This site asks a binder to cover exposed hydrophobic side chains without stranding the charged and amide groups among them. It spans strands, loops and a helical face of an RNA methyltransferase from Pseudomonadota, possibly a single domain of the protein. All structures and outcomes here are unverified predictions from a structural model.

Target: MCLGIPVQVLECGAHFARCVGRNGEVRIDLSLVGAQPVGSWLLCFLDAAREVIDAERAASINAALNALAAVQSGETDLSAFFADLDREPQLPEFLRTQTS

Starting nanobody: DVQLQESGGGSVQAGGSLTLSCTASGLISSFNSMGWYRQAPGKERELIATILSDGRPSYKDSVQGRFIITRDNTGDNTKSTVTLQMNRLKPEDTAVYYCNTMDYTYAKDTWGQGTRVTVSS

Modelled complex:
């Protein structure tokens, strides 16, 4: 299990909740945590709530997820750039780089 | 950054109605929610109503059927106004009501300064 996604409850039934988070609206299984009030934050994995969290923790987790996405986007950009440059690193180094 | 302008509030007798308004400008993501939390003295702040940028509302059970949240997005959705119509008010609705926005792409929320609502019996 890697990263959980914080979601906020917008409607709650007995066993499922309509929630919203960074990836949009999602239906969340409440089997492990039980019914939750509107506005509650849940930490979810695979569309199931594993933990009830507070808003501060939800914000911290979302900030970490945003930072991870930014690193992955940079790594993806570097990977594509590196593949194109397999011609080489010459110069090395520079790609580093004199031109942006 | 998002800027919030809140208005409305005040004092009413039980059974009365009040309307709160909140305008957000500078919304970055087109997928967001706006709504109100409230905080009574000595209690934790609680979400009472929220409305997604596509207009779908959600309510806390204790206000369902009494409060109506609506949203009007103007321009290119970088400015939105939400309105909370509070009907059949009860003394237990007495609190400071805070407008809140949540940008789900950036995990960023913004809070208003708060609007006091007092319901006397």
């Amino acid at each position: 299990m890697c990263l959980g996604i914080p979601v906020q409850v917008l409607e709650c039934g007995a066993h499922f909740a309509r929630c919203v988070g960074r990836n949009g609206e999602v239906r969340i299984d409440l089997s492990l945590v039980g019914a939750q009030p509107v506005g509650s934050w849940l930490l979810c994995f695979l569309d199931a709530a594993r933990e009830v969290i507070d808003a501060e923790r939800a914000a911290s987790i979302n900030a970490a997820l945003n930072a991870l996405a930014a690193v992955q986007s940079g790594e993806t950009d570097l990977s594509a750039f590196f593949a194109d440059l397999d011609r080489e690193p010459q110069l090395p180094e520079f790609l580093r780089t004199q031109t942006s | 950054d998002v800027q919030l302008q809140e208005s409305g509030g005040g004092s009413v007798q039980a059974g009365g109605s009040l309307t709160l308004s909140c305008t957000a400008s500078g919304l970055i993501s087109s997928f967001n929610s706006m709504g109100w939390y409230r905080q009574a003295p000595g209690k934790e702040r609680e979400l009472i109503a929220t409305i997604l940028s596509d207009g779908r509302p959600s309510y806390k059970d204790s206000v369902q059927g009494r409060f109506i949240i609506t949203r009007d997005n103007t321009g290119d959705n970088t400015k939105s106004t939400v309105t909370l119509q509070m009907n059949r008010l009860k003394p237990e609705d007495t609190a400071v009501y805070y407008c809140n926005t949540m940008d789900y792409t950036y995990a960023k929320d913004t809070w208003g300064q708060g609007t006091r609502v007092t319901v006397s019996s």

Numbering runs sequentially along each chain, not by an antibody scheme. Every mutation is in the nanobody and is compared with the reference, the best design so far. The first reference is the starting design, which the model cannot place confidently on the target.

## Trial 1: position 52

L52E leaves the nanobody a weaker predicted binder. It puts a carboxylate in place of a hydrophobic CDR2 side chain, but neither version docks reliably, so contacts cannot explain the loss.

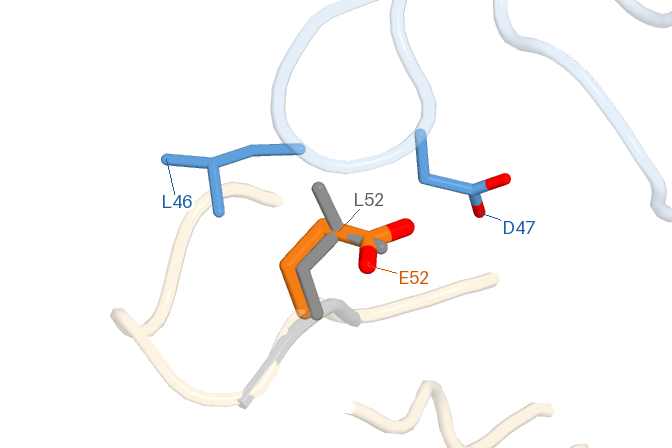
L52E near target L46 and D47, with the old side chain gray, the new one orange and target residues blue. Throughout, dashed lines are the polar contacts of just the one model drawn; only those that persist from model to model count as bonds in the text.

## Trial 2: position 59

With Y59T applied, binding is presumably about the same. Trading this CDR2 ring for a small hydroxyl side chain leaves the pose unresolved, and the starting design stays the reference.

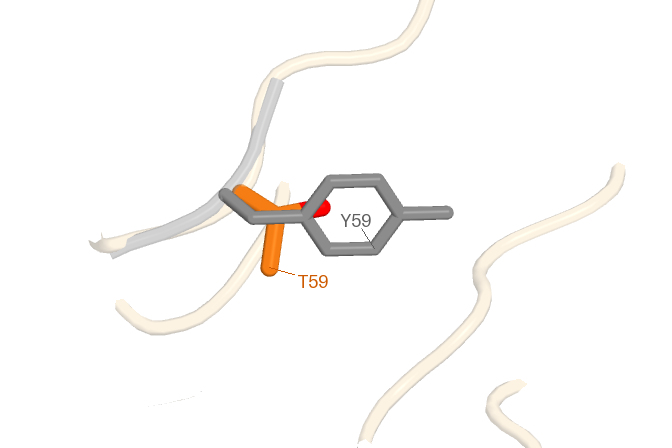
Y59T, with no target residue close enough to draw.

## Trial 3: position 58

S58Y makes for a better binder in the model, and becomes the reference. A defined pose appears, with the new CDR2 tyrosine lying against target L10, E11 and R18. Its ring probably covers the leucine and the aliphatic stems of the charged residues, which serine is too short to do.

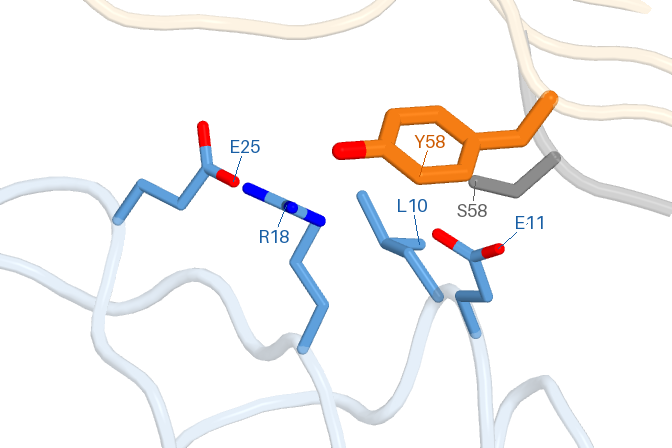
S58Y with target L10, E11, R18 and E25.

## Trial 4: positions 31 and 106

F31H/Y106Q leaves a far weaker predicted binder. In the reference, F31 of CDR1 rests on target V20 and G24, and Y106 of CDR3 on target N66. Both replacements are smaller and more polar, and the pose becomes uncertain, though we cannot blame either alone.

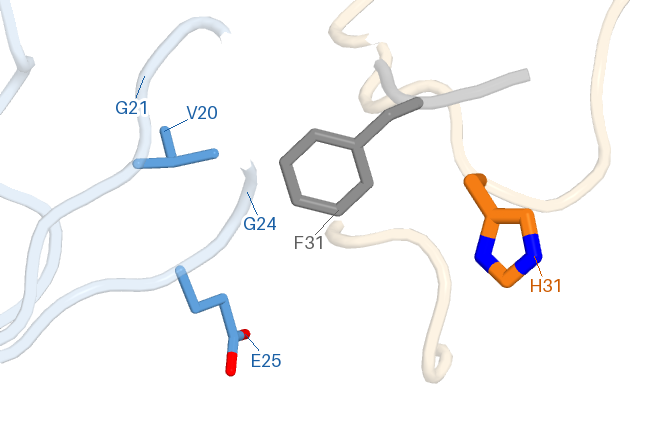
F31H with target V20, G21, G24 and E25.

## Trial 5: positions 56 and 58

With R56S/Y58W applied, binding is presumably much reduced. Serine gives up the salt bridge from R56 to target E25, while tryptophan puts a bulkier ring where tyrosine meets target L10, E11 and R18. Either could explain why the model no longer settles on a pose.

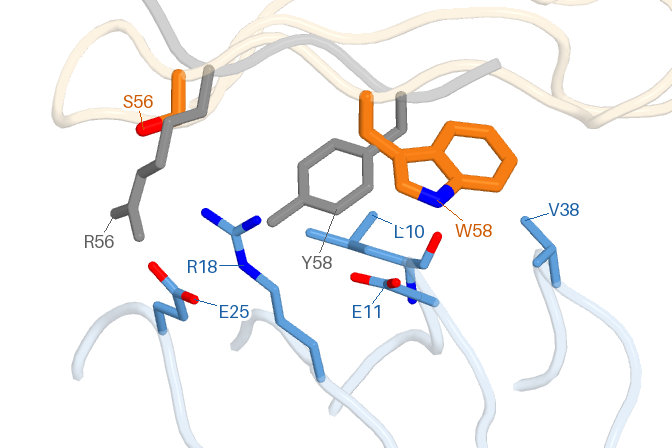
R56S/Y58W with target L10, E11, R18, E25 and V38.

## Trial 6: position 31

F31S makes for a far worse binder in the model. The ring against target V20 and G24 is gone, and so is any reliable docking. In this background, the interface seems to depend on that packing.

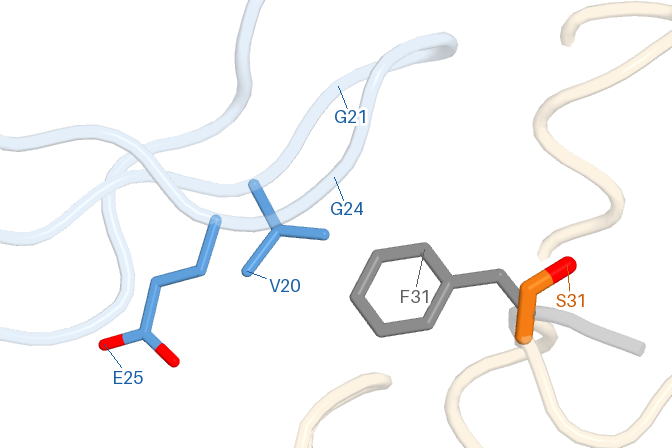
F31S with target V20, G21, G24 and E25.

## Trial 7: position 107

A107V leaves a far stronger predicted binder, and becomes the reference. This CDR3 valine touches the same target residues as alanine: W41 on a strand, and A58, A59 and N62 on the helix. Its two extra methyl groups probably fill that largely hydrophobic space more snugly.

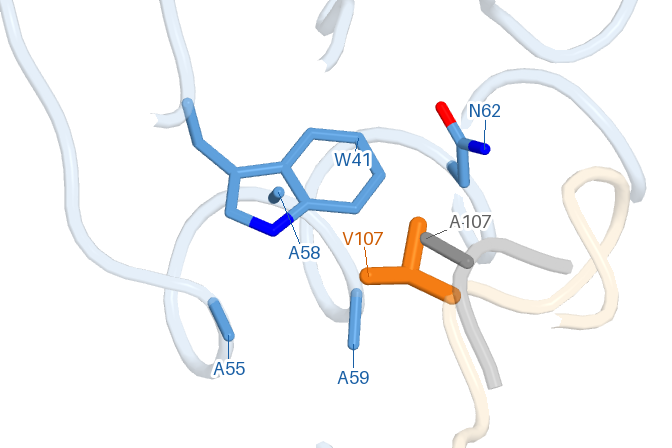
A107V with target W41, A55, A58, A59 and N62.

## Trial 8: position 104

With Y104W applied, binding is presumably much reduced, and the pose is no longer dependable. Y104 of CDR3 hydrogen-bonds to target Q8, lies against V20, G21 and W41, and makes a backbone hydrogen bond to N62. Tryptophan is aromatic too, but it lacks the hydroxyl and may be too broad.

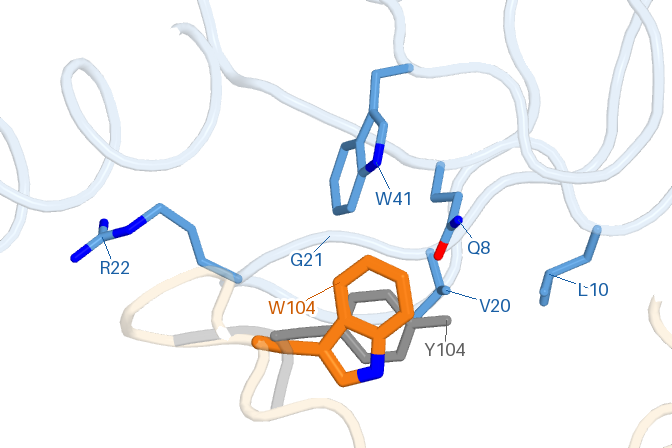
Y104W with target Q8, V20, G21 and W41.

## Trial 9: positions 52 and 106

L52I/Y106R makes for a worse binder in the model. Isoleucine keeps leucine's contact with target V20, and arginine only grazes target A59, N62 and N66, much as tyrosine grazes A59 and N66. Nanobody F31 trades target V20 for N23, but these modest changes offer no clear cause.

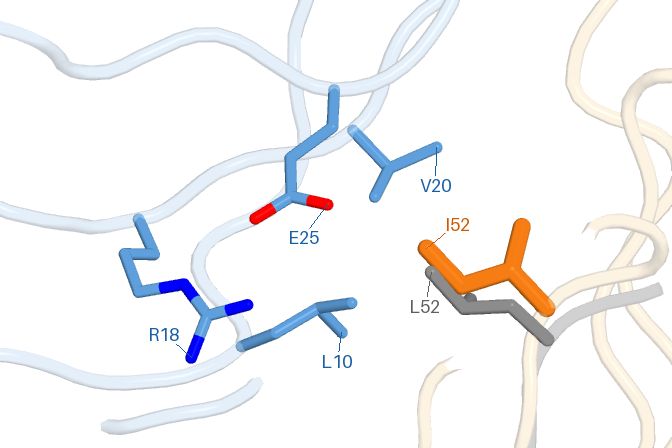
L52I with target L10, R18, V20 and E25.

## Trial 10: position 104

Y104I leaves a far weaker predicted binder, with no settled pose. Isoleucine can neither hydrogen-bond to target Q8 through its side chain nor offer W41 a flat ring, so hydrophobicity alone appears insufficient.

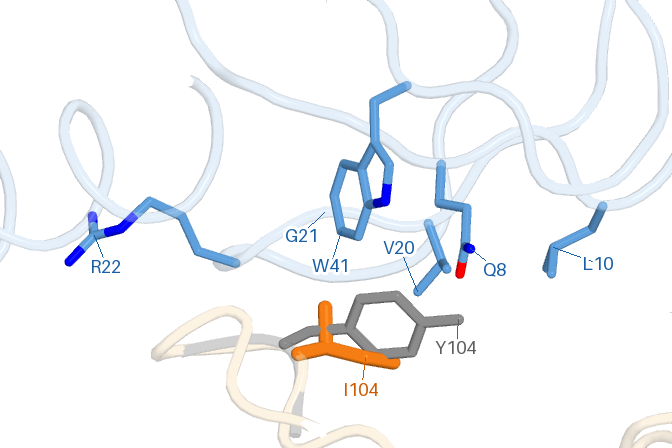
Y104I with target Q8, V20, G21 and W41.

## Trial 11: positions 52 and 105

With L52V/T105D applied, binding is presumably much reduced, and docking becomes uncertain. Valine shortens the side chain that reaches target V20. Aspartate adds a charge where the backbone of CDR3 T105 hydrogen-bonds to target N62 and N66, and could disturb that geometry. The two effects cannot be separated.

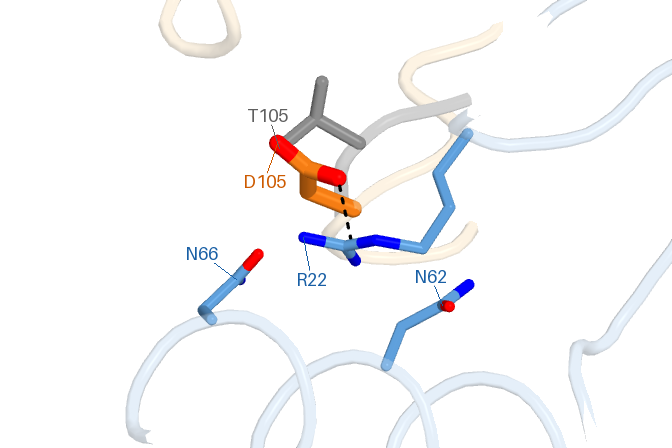
T105D with target R22, N62 and N66.

## Trial 12: position 104

Y104A makes for a far worse binder in the model, again without a trustworthy pose. Alanine removes both the ring against target V20, G21 and W41 and the hydroxyl available to Q8. With larger, branched and smaller replacements all losing, tyrosine's particular shape and chemistry seem to matter.

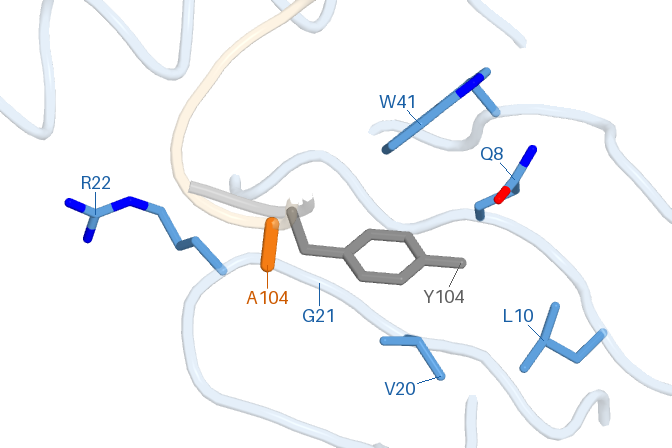
Y104A with target Q8, V20, G21 and W41.

## Trial 13: position 50

T50D leaves a far weaker predicted binder, which the model cannot place. T50 of CDR2 only brushes target L10, too little to account for the loss. A carboxylate may be costly to bury beside that leucine, or may unsettle the nanobody itself.

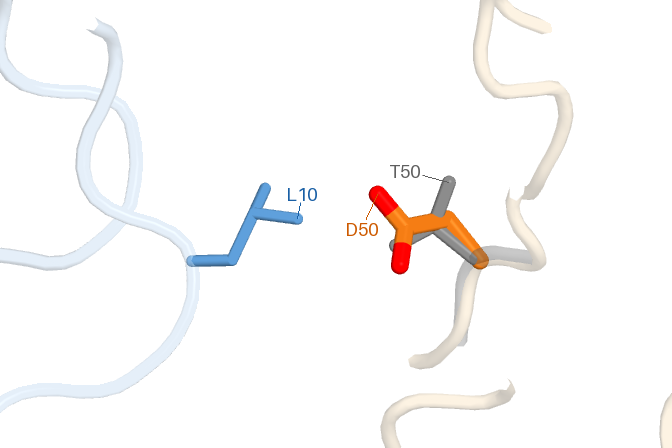
T50D with target L10.

## Trial 14: positions 54 and 109

With D54N/D109E applied, binding is presumably enhanced, and both are carried forward. Neither aspartate has a steady target contact, nor does E109 in CDR3. N54 in CDR2 lightly touches target E25, and nanobody L52 now packs there too. Removing a negative charge near that glutamate plausibly helps, although neither mutation is tested alone.

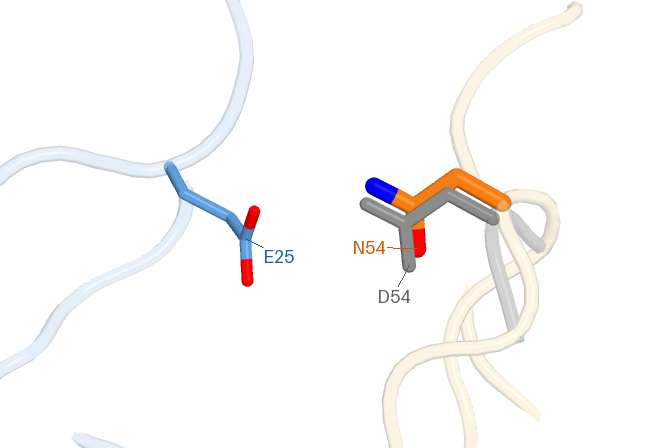
D54N with target E25.

## Trial 15: positions 31 and 106

F31S/Y106W makes for a better binder in the model, and the pair joins the reference. S31 exchanges phenylalanine's packing on target V20 and G24 for a hydrogen bond to the G21 backbone and contact with R22. W106 lies against target A63 and N66, where tyrosine only skims the helix. Nanobody L52 also takes over from T50 against target L10.

F31S alone costs heavily in trial 6. The tryptophan, or the mutations adopted since, may hold the complex well enough for serine to find its hydrogen bond.

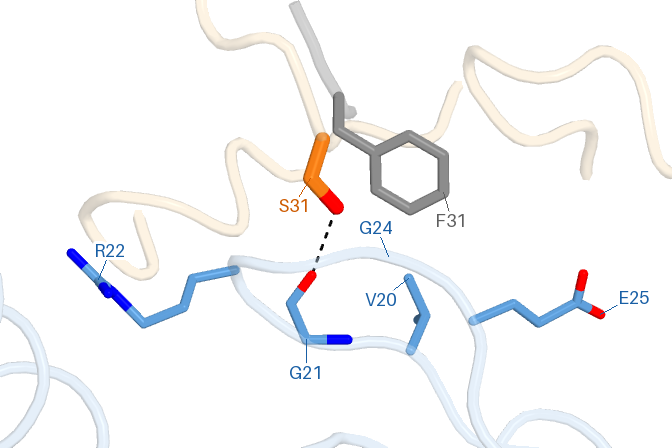
F31S with target V20, G21, R22, G24 and E25.

## Trial 16: positions 31 and 106

S31Y/W106T leaves a weaker predicted binder. Y31 packs against target N23 and G24 but gives up the G21 hydrogen bond and the R22 contact. T106 loses target A63 and N66 and scarcely reaches A59. Either loss could contribute.

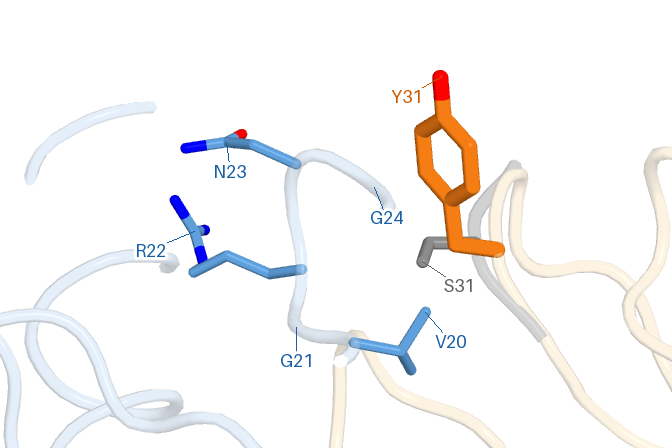
S31Y with target G21, R22, N23 and G24.

## Trial 17: position 56

With R56P applied, binding is presumably reduced. Proline makes only glancing contact with target R18 and E25, and nanobody W106 loses target A63. Arginine's salt bridge to E25 seems worth its closeness to the like-charged R18, though proline may also distort CDR2.

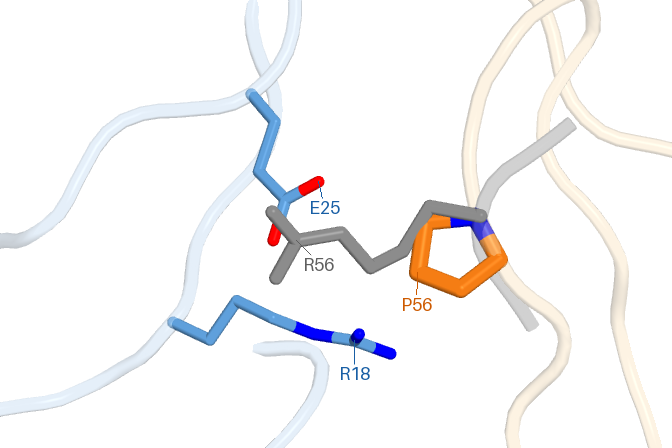
R56P with target R18 and E25.

## Trial 18: positions 52 and 104

L52I/Y104K makes for a far worse binder in the model. I52 keeps target V20 and E25 but loses L10, and K104 holds none of tyrosine's contacts. The pose shifts: nanobody Y37, L47 and W106 find target Q8, G39 and V20 respectively, while S31 lets go of target G21 and R22, and R56 stops packing against E25. The earlier substitutions at 104 make lysine the likelier cause, though it is not isolated here.

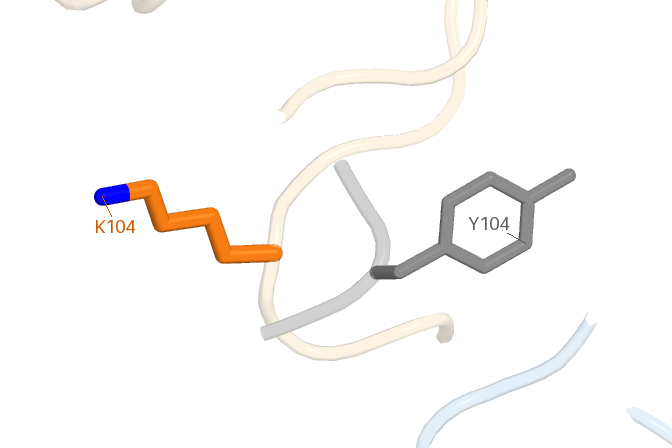
Y104K, with no target residue close enough to draw.

## What the target wants

The best design is that of trial 15, carrying F31S/D54N/S58Y/Y106W/A107V/D109E. It has a confidently modelled interface and is predicted to bind far better than the start.

Final nanobody: DVQLQESGGGSVQAGGSLTLSCTASGLISSSNSMGWYRQAPGKERELIATILSNGRPYYKDSVQGRFIITRDNTGDNTKSTVTLQMNRLKPEDTAVYYCNTMDYTWVKETWGQGTRVTVSS

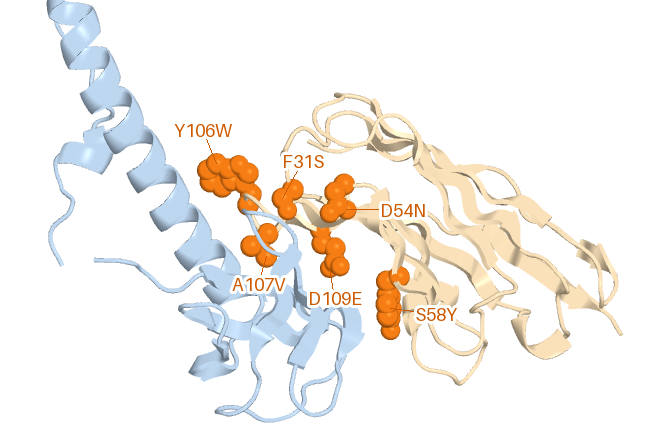
The final complex, with the target pale blue, the nanobody pale orange and the changed side chains as orange spheres.

The predictions favor a CDR3 fitted between the target's strands and helix. Position 104 wants tyrosine, for its ring against target V20, G21 and W41 and its hydrogen bond to Q8. Position 107 wants a compact hydrophobe such as valine, which shares target W41 with nanobody M102. The backbone at 104 and 105 satisfies the target's helical asparagines, N62 and N66, and the best design adds tryptophan at 106 over A63 and N66.

In CDR2, they favor tyrosine at 58 over target L10, E11 and R18, leucine at 52 against L10, V20 and E25, and arginine at 56 paired with E25. A neutral residue at 54 may help. Position 31 depends on context, with serine favored only in the later background that includes W106.

They argue against replacing Y104, giving up the R56 salt bridge, or putting acids at 50 or 52. Aspartate at 105, branched residues at 52 and smaller polar residues at 106 are also suspect, though each is seen only alongside another mutation.